Reading mutations in an antibody against competence protein ComE

The target is competence protein ComE from Betaproteobacteria: MFKLSWLRRTLIGLSCWVICAAASALDINQANEAELDSLKGMGPALSRHVLKARAEEDFKSWADLLQRVSGMGPGKAKQFSAQGLTVNGQTFPEAREPKHHGQQRP

The starting antibody Fv, numbered sequentially along each chain, is: VH: QVQLVQSGAEVKKPGASVKVSCKAFGYTDTSYYIHWVRQAPGQGLEWVGWILPLDGITNYAQKFQGRVTMTRDTSISTAYMELSRLRSDDTAVYYCARRLNGSSYRFIWGQGTMVTVSS VL: DIQMTQSPSSVSASVGDRVTIACRASESVDDHLNWYQQRPGKAPQLLIYAADNLESGVPSRFSGSGSGTDFTLTINSLQPEDFATYYCQQLRGLKWTFGGGTKLEIK

In silico complex, binder last:
């Protein structure tokens, strides 16, 4: 309960820090205007389009974001995702077509 | 946490106007609709309309068109609902409500403002 | 506008009973349906969001079901604190519509 208890508490504390650091990712459904504008490549026109679209309904997916926000193409989505932007905790996939029988197992 | 605090109770005479305020604390993003809902004593909930503080655009229920005006002051994170040409059947508790960050379905409500219209 | 029909308008029940409240929408609202509890003199409190998701802190005896046009709120093993009025709310799009309410009275 003495020295070993102390070591266990120290390790638990370090795990909390790692979890808290990971939680600093920016989600599109929670970002404010300043946070969006801090993304490289996000101009004020695009951020306002994002905010107005989100005001109507949260984005369900990256596909939903791209469909509802003009000016948000796959290239920009990849760029923003690389900077830590998520949609409902998800990074932008370089989505491929769903697995085809035998074609996806070379 | 976001919190909505409304102005205090009002007593008005028929024909007057009332302006109710709804101030946001803890999260002041202008990109969330502020909805207004009222409830007459012993009655159900009735949607009045909304304002988007970001651009000041409004939408009112047909019943209130021409009598309600919604405005905002983004510098103090406050939305307003003004109802004119008051009648006794406008006596109600008026609520503001705002969507929580990151949810399409969850709302936080102000505490309500009682507006009494009597001679 | 989407009309919400809520039934019954009132119900009397005993502690321990199972109570079911229904809402029907005039057109599909998908899962954009919330349930609120309102105790006398208080603002409405969210119970269920998106048809079947319990709000934080809501007891598990509450449940919601349905999609499209037909929705139910169920209270299993009714408790004295459940005496309140219950409202459904459709929120597909930005124009809200509420059901007429169901007043739950404890026998």
């Amino acid at each position: 309960m003495f020295k070993l208890s102390w070591l266990r508490r120290t390790l638990i504390g370090l795990s909390c820090w790692v979890i808290c650091a990971a939680a600093s990712a920016l989600d599109i459904n929670q970002a404010n205007e300043a946070e969006l504008d801090s993304l490289k490549g996000m101009g004020p026109a695009l951020s306002r389009h994002v905010l107005k679209a989100r005001a109507e309904e949260d984005f369900k997916s990256w596909a939903d974001l791209l469909q509802r926000v003009s000016g948000m193409g796959p290239g920009k989505a990849k760029q923003f995702s690389a900077q830590g932007l998520t949609v409902n905790g998800q990074t932008f996939p370089e989505a491929r077509e769903p697995k085809h029988h035998g074609q996806q197992r070379p | 946490q976001v919190q909505l605090v409304q102005s205090g109770a009002e007593v008005k005479k028929p024909g007057a106007s009332v302006k109710v305020s709804c101030k946001a604390f803890g999260y002041t993003d202008t990109s969330y609709y502020i909805h207004w809902v009222r409830q007459a004593p012993g009655q159900g909930l009735e949607w009045v309309g909304w304002i988007l503080p970001l651009d000041g655009i409004t939408n009112y229920a047909q019943k209130f068109q021409g009598r309600v005006t919604m405005t905002r002051d983004t510098s103090i994170s406050t939305a307003y609902m003004e109802l004119s040409r008051l009648r006794s059947d406008d006596t109600a508790v008026y609520y503001c409500a705002r969507r929580l960050n990151g949810s399409s379905y969850r709302f936080i409500w102000g505490q309500g403002t009682m507006v009494t219209v009597s001679s | 506008d989407i009309q919400m029909t809520q039934s019954p308008s009132s119900v009397s029940a005993s502690v321990g009973d199972r109570v079911t409240i229904a809402c029907r929408a005039s057109e599909s609202v998908d899962d954009h349906l919330n349930w609120y509890q309102q105790r006398p003199g208080k603002a409405p409190q969210l119970l269920i969001y998106a048809a079947d998701n319990l709000e934080s802190g809501v007891p598990s005896r509450f449940s919601g079901s349905g999609s499209g046009t037909d929705f139910t709120l169920t209270i299993n093993s009714l408790q004295p604190e459940d005496f309140a009025t219950y409202y459904c709310q459709q929120l597909r799009g930005l124009k809200w519509t509420f059901g007429g309410g169901t007043k739950l009275e404890i026998k």

Every structure and outcome here is a computed view of the interface, and none comes from a laboratory measurement.

Does heavy S31N weaken the starting design, our first incumbent? Yes, it is predicted to bind far more weakly. Heavy Ser31 rests against target Leu51 and hydrogen-bonds to target Arg54, while the asparagine variant has no reliably placed complex. A longer polar side chain may not fit where the small hydroxyl does.

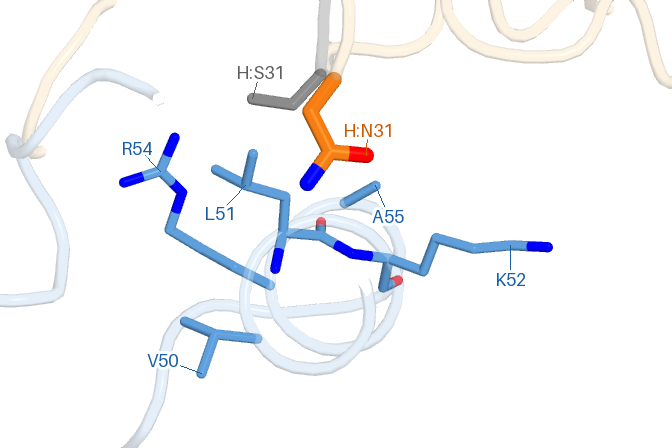
Heavy S31N is overlaid on the earlier pose, with the old side chain gray, the new one orange, and target Val50, Leu51, Lys52, Arg54 and Ala55 blue. Throughout, dashed lines are the polar contacts of just the one model drawn; the text follows the consensus of the predictions, so the two can differ.

Is heavy N101L at least as good as the incumbent? Yes, it is a predicted match, so the incumbent stays. In CDR-H3, heavy Asn101 only grazes target Gln30, whereas leucine packs against it. Heavy Leu54 also meets target Leu51, but the backbone of heavy Ser103 loses its hydrogen bond to target Asp58. These changes may cancel out.

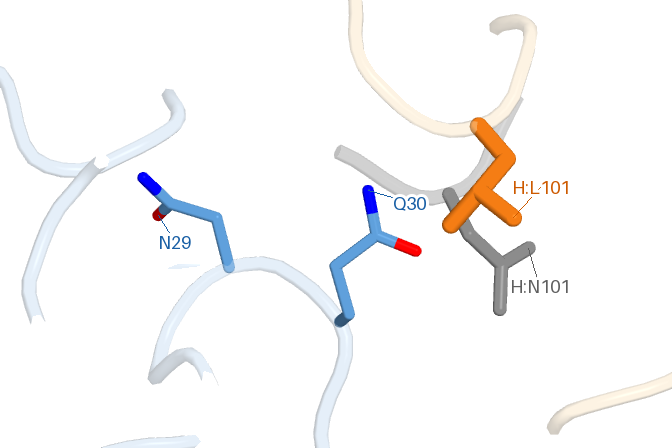
Heavy N101L is shown beside target Asn29 and Gln30.

Which binds more strongly, heavy Y33K or the incumbent? The incumbent, by a wide predicted margin. Heavy Tyr33 in CDR-H1 lies against target Ala55 and Glu56, and lysine leaves the binding arrangement uncertain. Although lysine could pair with a glutamate, this site seems to need the ring's broad surface.

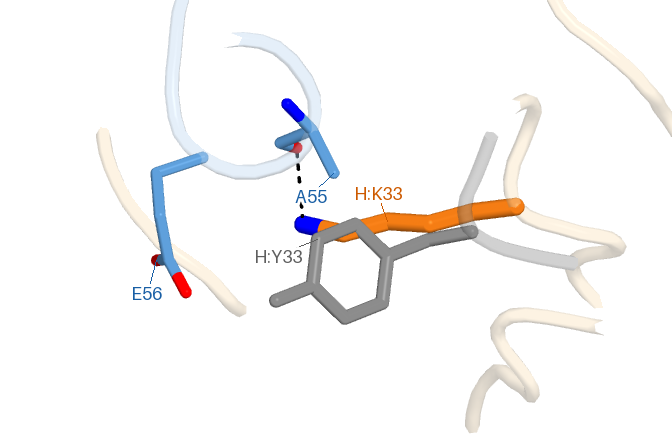
Heavy Y33K is shown with target Ala55 and Glu56.

Does heavy L52M retain, exceed or fall short of the incumbent's binding? It is predicted to fall short. Heavy Leu52 in CDR-H2 sits against target Ala55, and methionine yields no dependable pose. Both are hydrophobic, so leucine's compact, branched shape may be what matters.

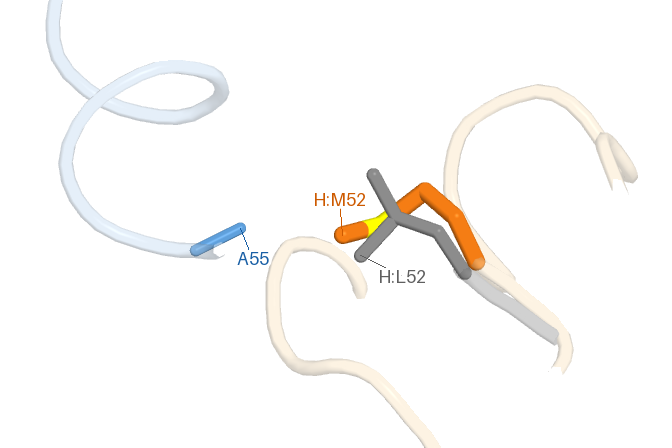
Heavy L52M is overlaid on the earlier pose beside target Ala55.

Does heavy I57D make the antibody a weaker binder? No, it is predicted to make a stronger one, and it is carried forward. Heavy Ile57 in CDR-H2 has no lasting target contact, but aspartate forms a salt bridge with target Lys52, probably the source of the gain. Heavy Leu52 now also packs against that lysine, and heavy Leu54 against target Leu51.

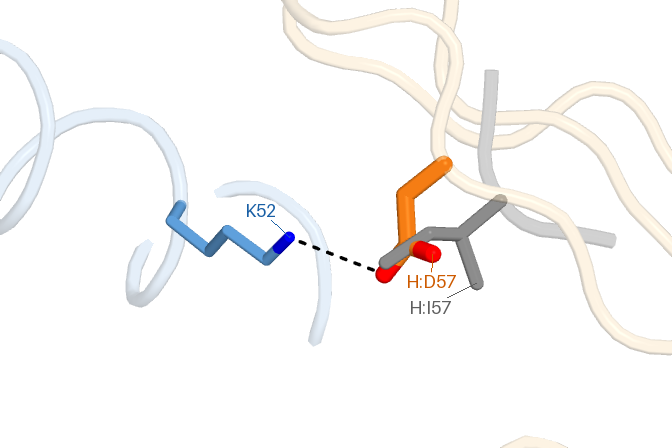
Heavy I57D is shown with target Lys52.

Does heavy G102W clear the bar set by the new incumbent? No, its predicted binding falls far below it. The backbone of heavy Gly102 in CDR-H3 hydrogen-bonds to target Asp58, and with tryptophan the complex cannot be placed with confidence. The loop may depend on glycine's small size or flexibility.

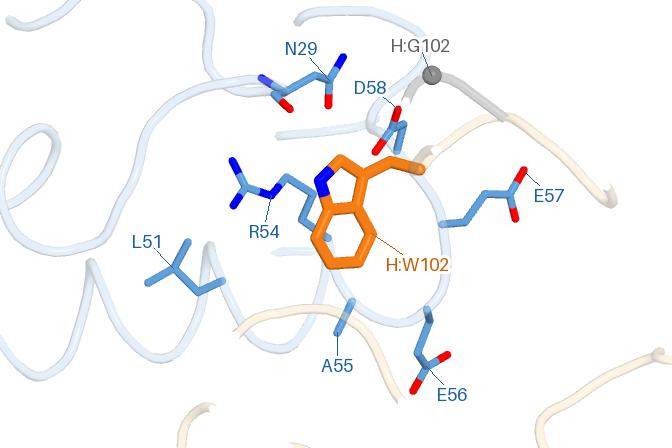
Heavy G102W is overlaid on the earlier pose among target residues including Asn29, Arg54 and Asp58.

How does light L94N rank against the incumbent? The variant appears stronger in the prediction and takes its place. Light Leu94 in CDR-L3 leans on target Glu56, whereas asparagine hydrogen-bonds to that residue's backbone. Heavy Tyr33 gains a hydrogen bond to the same glutamate. A somewhat smaller side chain may settle more comfortably here.

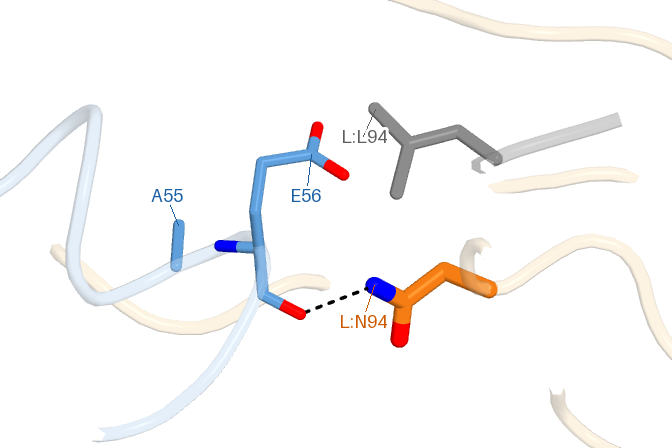
Light L94N is shown with target Ala55 and Glu56.

Does heavy D55Q match, beat or trail the incumbent? It trails in predicted binding. Heavy Asp55 in CDR-H2 makes a salt bridge with target Lys52, and neutral glutamine offers only a hydrogen bond. The charge seems to count even with heavy Asp57 available to the same lysine.

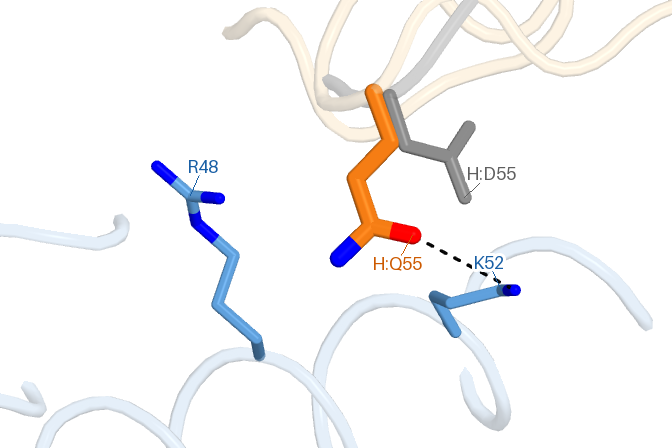
Heavy D55Q is shown with target Arg48 and Lys52.

Does heavy F107Y weaken binding? No, predicted binding is about the same, and the incumbent stays. Neither ring at this CDR-H3 position keeps steady contact with the target, so the added hydroxyl presumably has little to contribute.

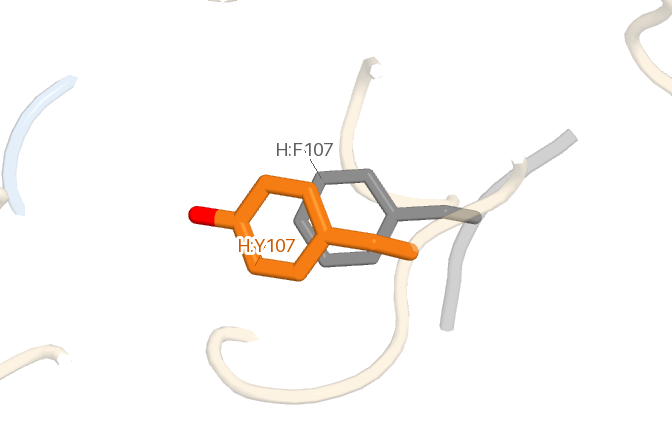
Heavy F107Y is shown with no target residue near enough to draw.

Is light N94W at least the incumbent's equal? No, it is expected to bind far more weakly. Tryptophan gives up the hydrogen bond from light Asn94 to the backbone of target Glu56 and finds no stable contact in return. Heavy Tyr33 also loses its hydrogen bond to that glutamate. The double ring is probably too bulky.

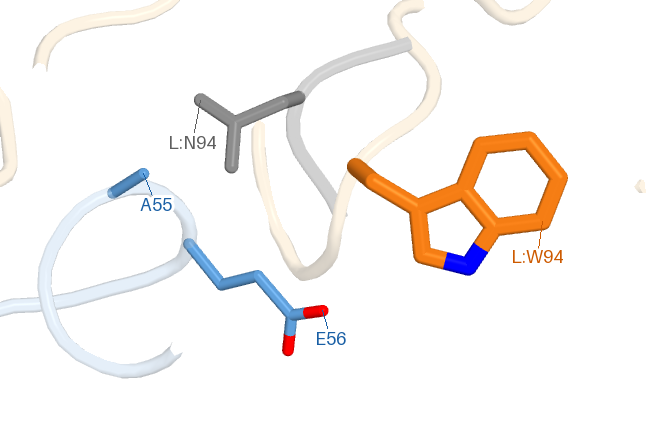
Light N94W is shown with target Ala55 and Glu56.

Which holds the target more tightly, heavy G102L or the incumbent? The prediction heavily favors the incumbent. There, heavy Gly102 just brushes target Asn29, Gln30 and Asp58. Leucine packs against target Arg54, but heavy Arg99 loses its hydrogen bond to that residue's backbone and its salt bridge with target Asp58. The two positive arginines also separate, apparently too little compensation. A side chain here may crowd out a more valuable neighbor.

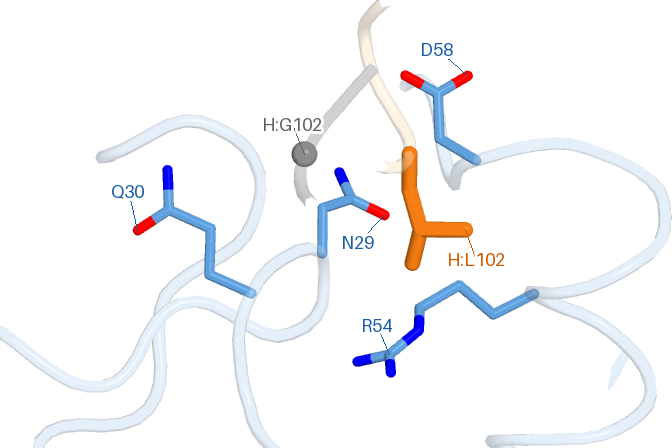
Heavy G102L is shown with target Asn29, Gln30, Arg54 and Asp58.

Does heavy R99Y preserve, improve or reduce the incumbent's binding? It sharply reduces the predicted binding. Heavy Arg99 in CDR-H3 bonds to the backbone of target Arg54 and pairs with target Asp58, while tyrosine makes no consistent contact. The salt bridge from heavy Asp29 to target Arg54 also goes, as does the hydrogen bond from heavy Ser104 to the backbone of target Asp58. Arginine seems to anchor a network worth the cost of a nearby like charge.

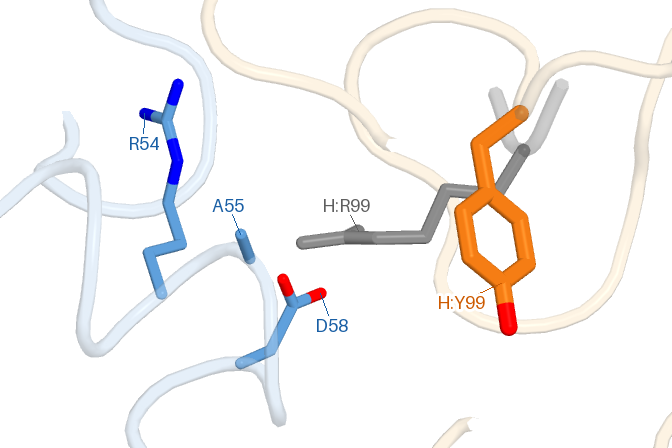
Heavy R99Y is shown with target Arg54, Ala55 and Asp58.

Does light N94V make a weaker binder? No, modelled binding is essentially unchanged, and asparagine stays. Valine packs against target Glu56, and the hydrogen bonds to that residue from light Asn94 and heavy Tyr33 disappear. Since this costs so little, compact size may matter more here than hydrogen bonding.

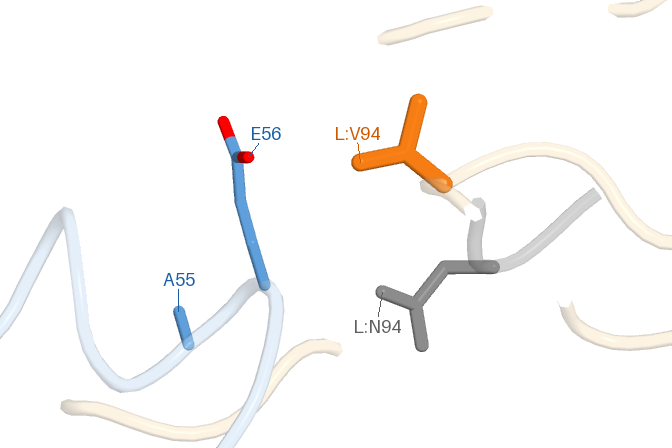
Light N94V is shown with target Ala55 and Glu56.

Does light N94Y reach the incumbent's standard? No, its predicted binding is weaker. Like valine, tyrosine rests against target Glu56 and forfeits the hydrogen bonds from light Asn94 and heavy Tyr33. The contacts alone do not explain their different outcomes, though bulk is again a plausible cause.

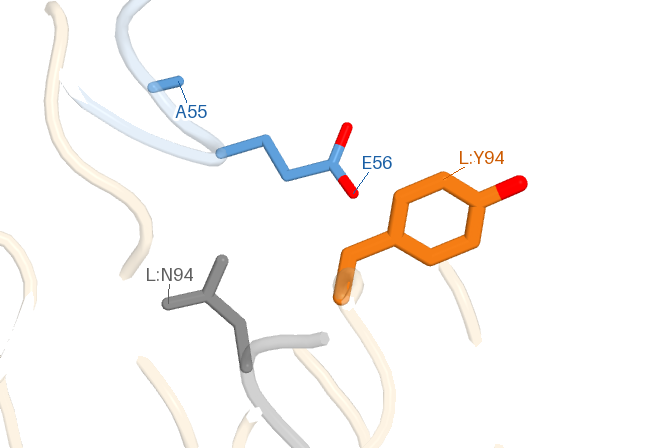
Light N94Y is shown with target Ala55 and Glu56.

Which ranks higher, heavy N101V or the incumbent? The variant is predicted to bind more strongly and becomes the incumbent. Valine turns asparagine's glancing touch on target Gln30 into packing, with nothing lost elsewhere. Leucine also packs there but only ties, losing a nearby hydrogen bond. The shorter valine may disturb the loop less, although the two are tested in different backgrounds.

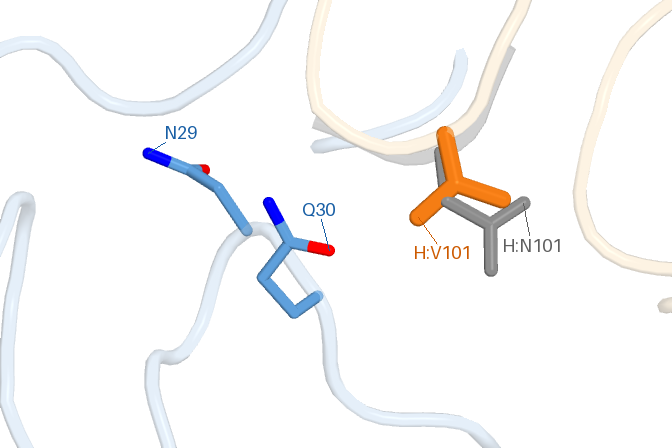
Heavy N101V is shown with target Asn29 and Gln30.

Does heavy L54D retain, exceed or fall short of the incumbent's binding? It falls far short in the prediction. Heavy Leu54 in CDR-H2 nestles against target Arg48 and Leu51, and aspartate holds on to neither. Despite the nearby positive charge, this patch seems to prefer a hydrophobic partner.

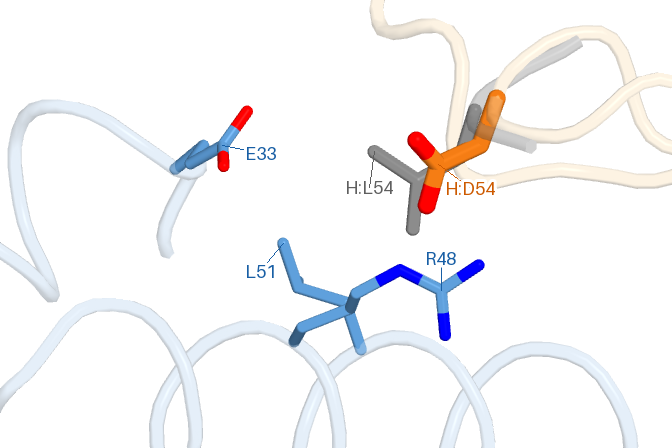
Heavy L54D is shown with target Glu33, Arg48 and Leu51.

The best design overall carries heavy I57D/N101V and light L94N, and is predicted to bind far better than the start.

Its sequence is: VH: QVQLVQSGAEVKKPGASVKVSCKAFGYTDTSYYIHWVRQAPGQGLEWVGWILPLDGDTNYAQKFQGRVTMTRDTSISTAYMELSRLRSDDTAVYYCARRLVGSSYRFIWGQGTMVTVSS VL: DIQMTQSPSSVSASVGDRVTIACRASESVDDHLNWYQQRPGKAPQLLIYAADNLESGVPSRFSGSGSGTDFTLTINSLQPEDFATYYCQQLRGNKWTFGGGTKLEIK

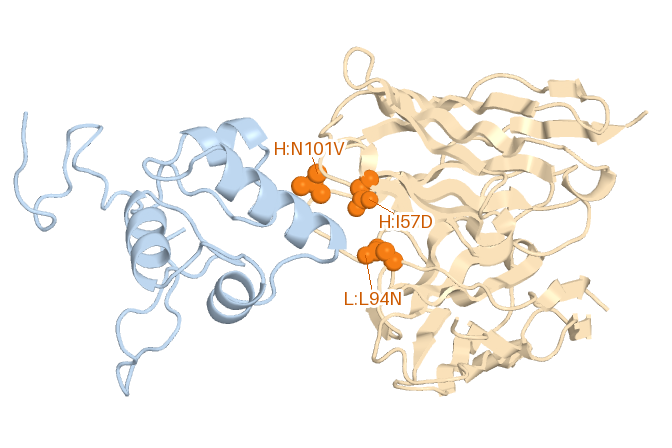
The whole final complex shows the target in pale blue, the antibody in pale orange, and the side chains changed by heavy I57D/N101V and light L94N as orange spheres.

What, then, does ComE want from a binder? The predictions favor one that covers the target's helical face from Arg48 to Glu56 and reaches the loop residues Gln30, Glu57 and Asp58. They favor well-placed charges: aspartates at heavy 55 and 57 for target Lys52, and arginine at heavy 99 for target Asp58 and the backbone of target Arg54. For packing, they favor leucines at heavy 52 and 54 and tyrosine at heavy 33 along the helix, with valine at heavy 101 against target Gln30.

Elsewhere the predictions favor small residues: serine at heavy 31, glycine at heavy 102, and asparagine or valine at light 94. They count against adding bulk at those sites, removing the charge at heavy 55 or 99, and replacing the packing side chains at heavy 33 or 54 with charged ones, even when an opposite charge lies close by on the target.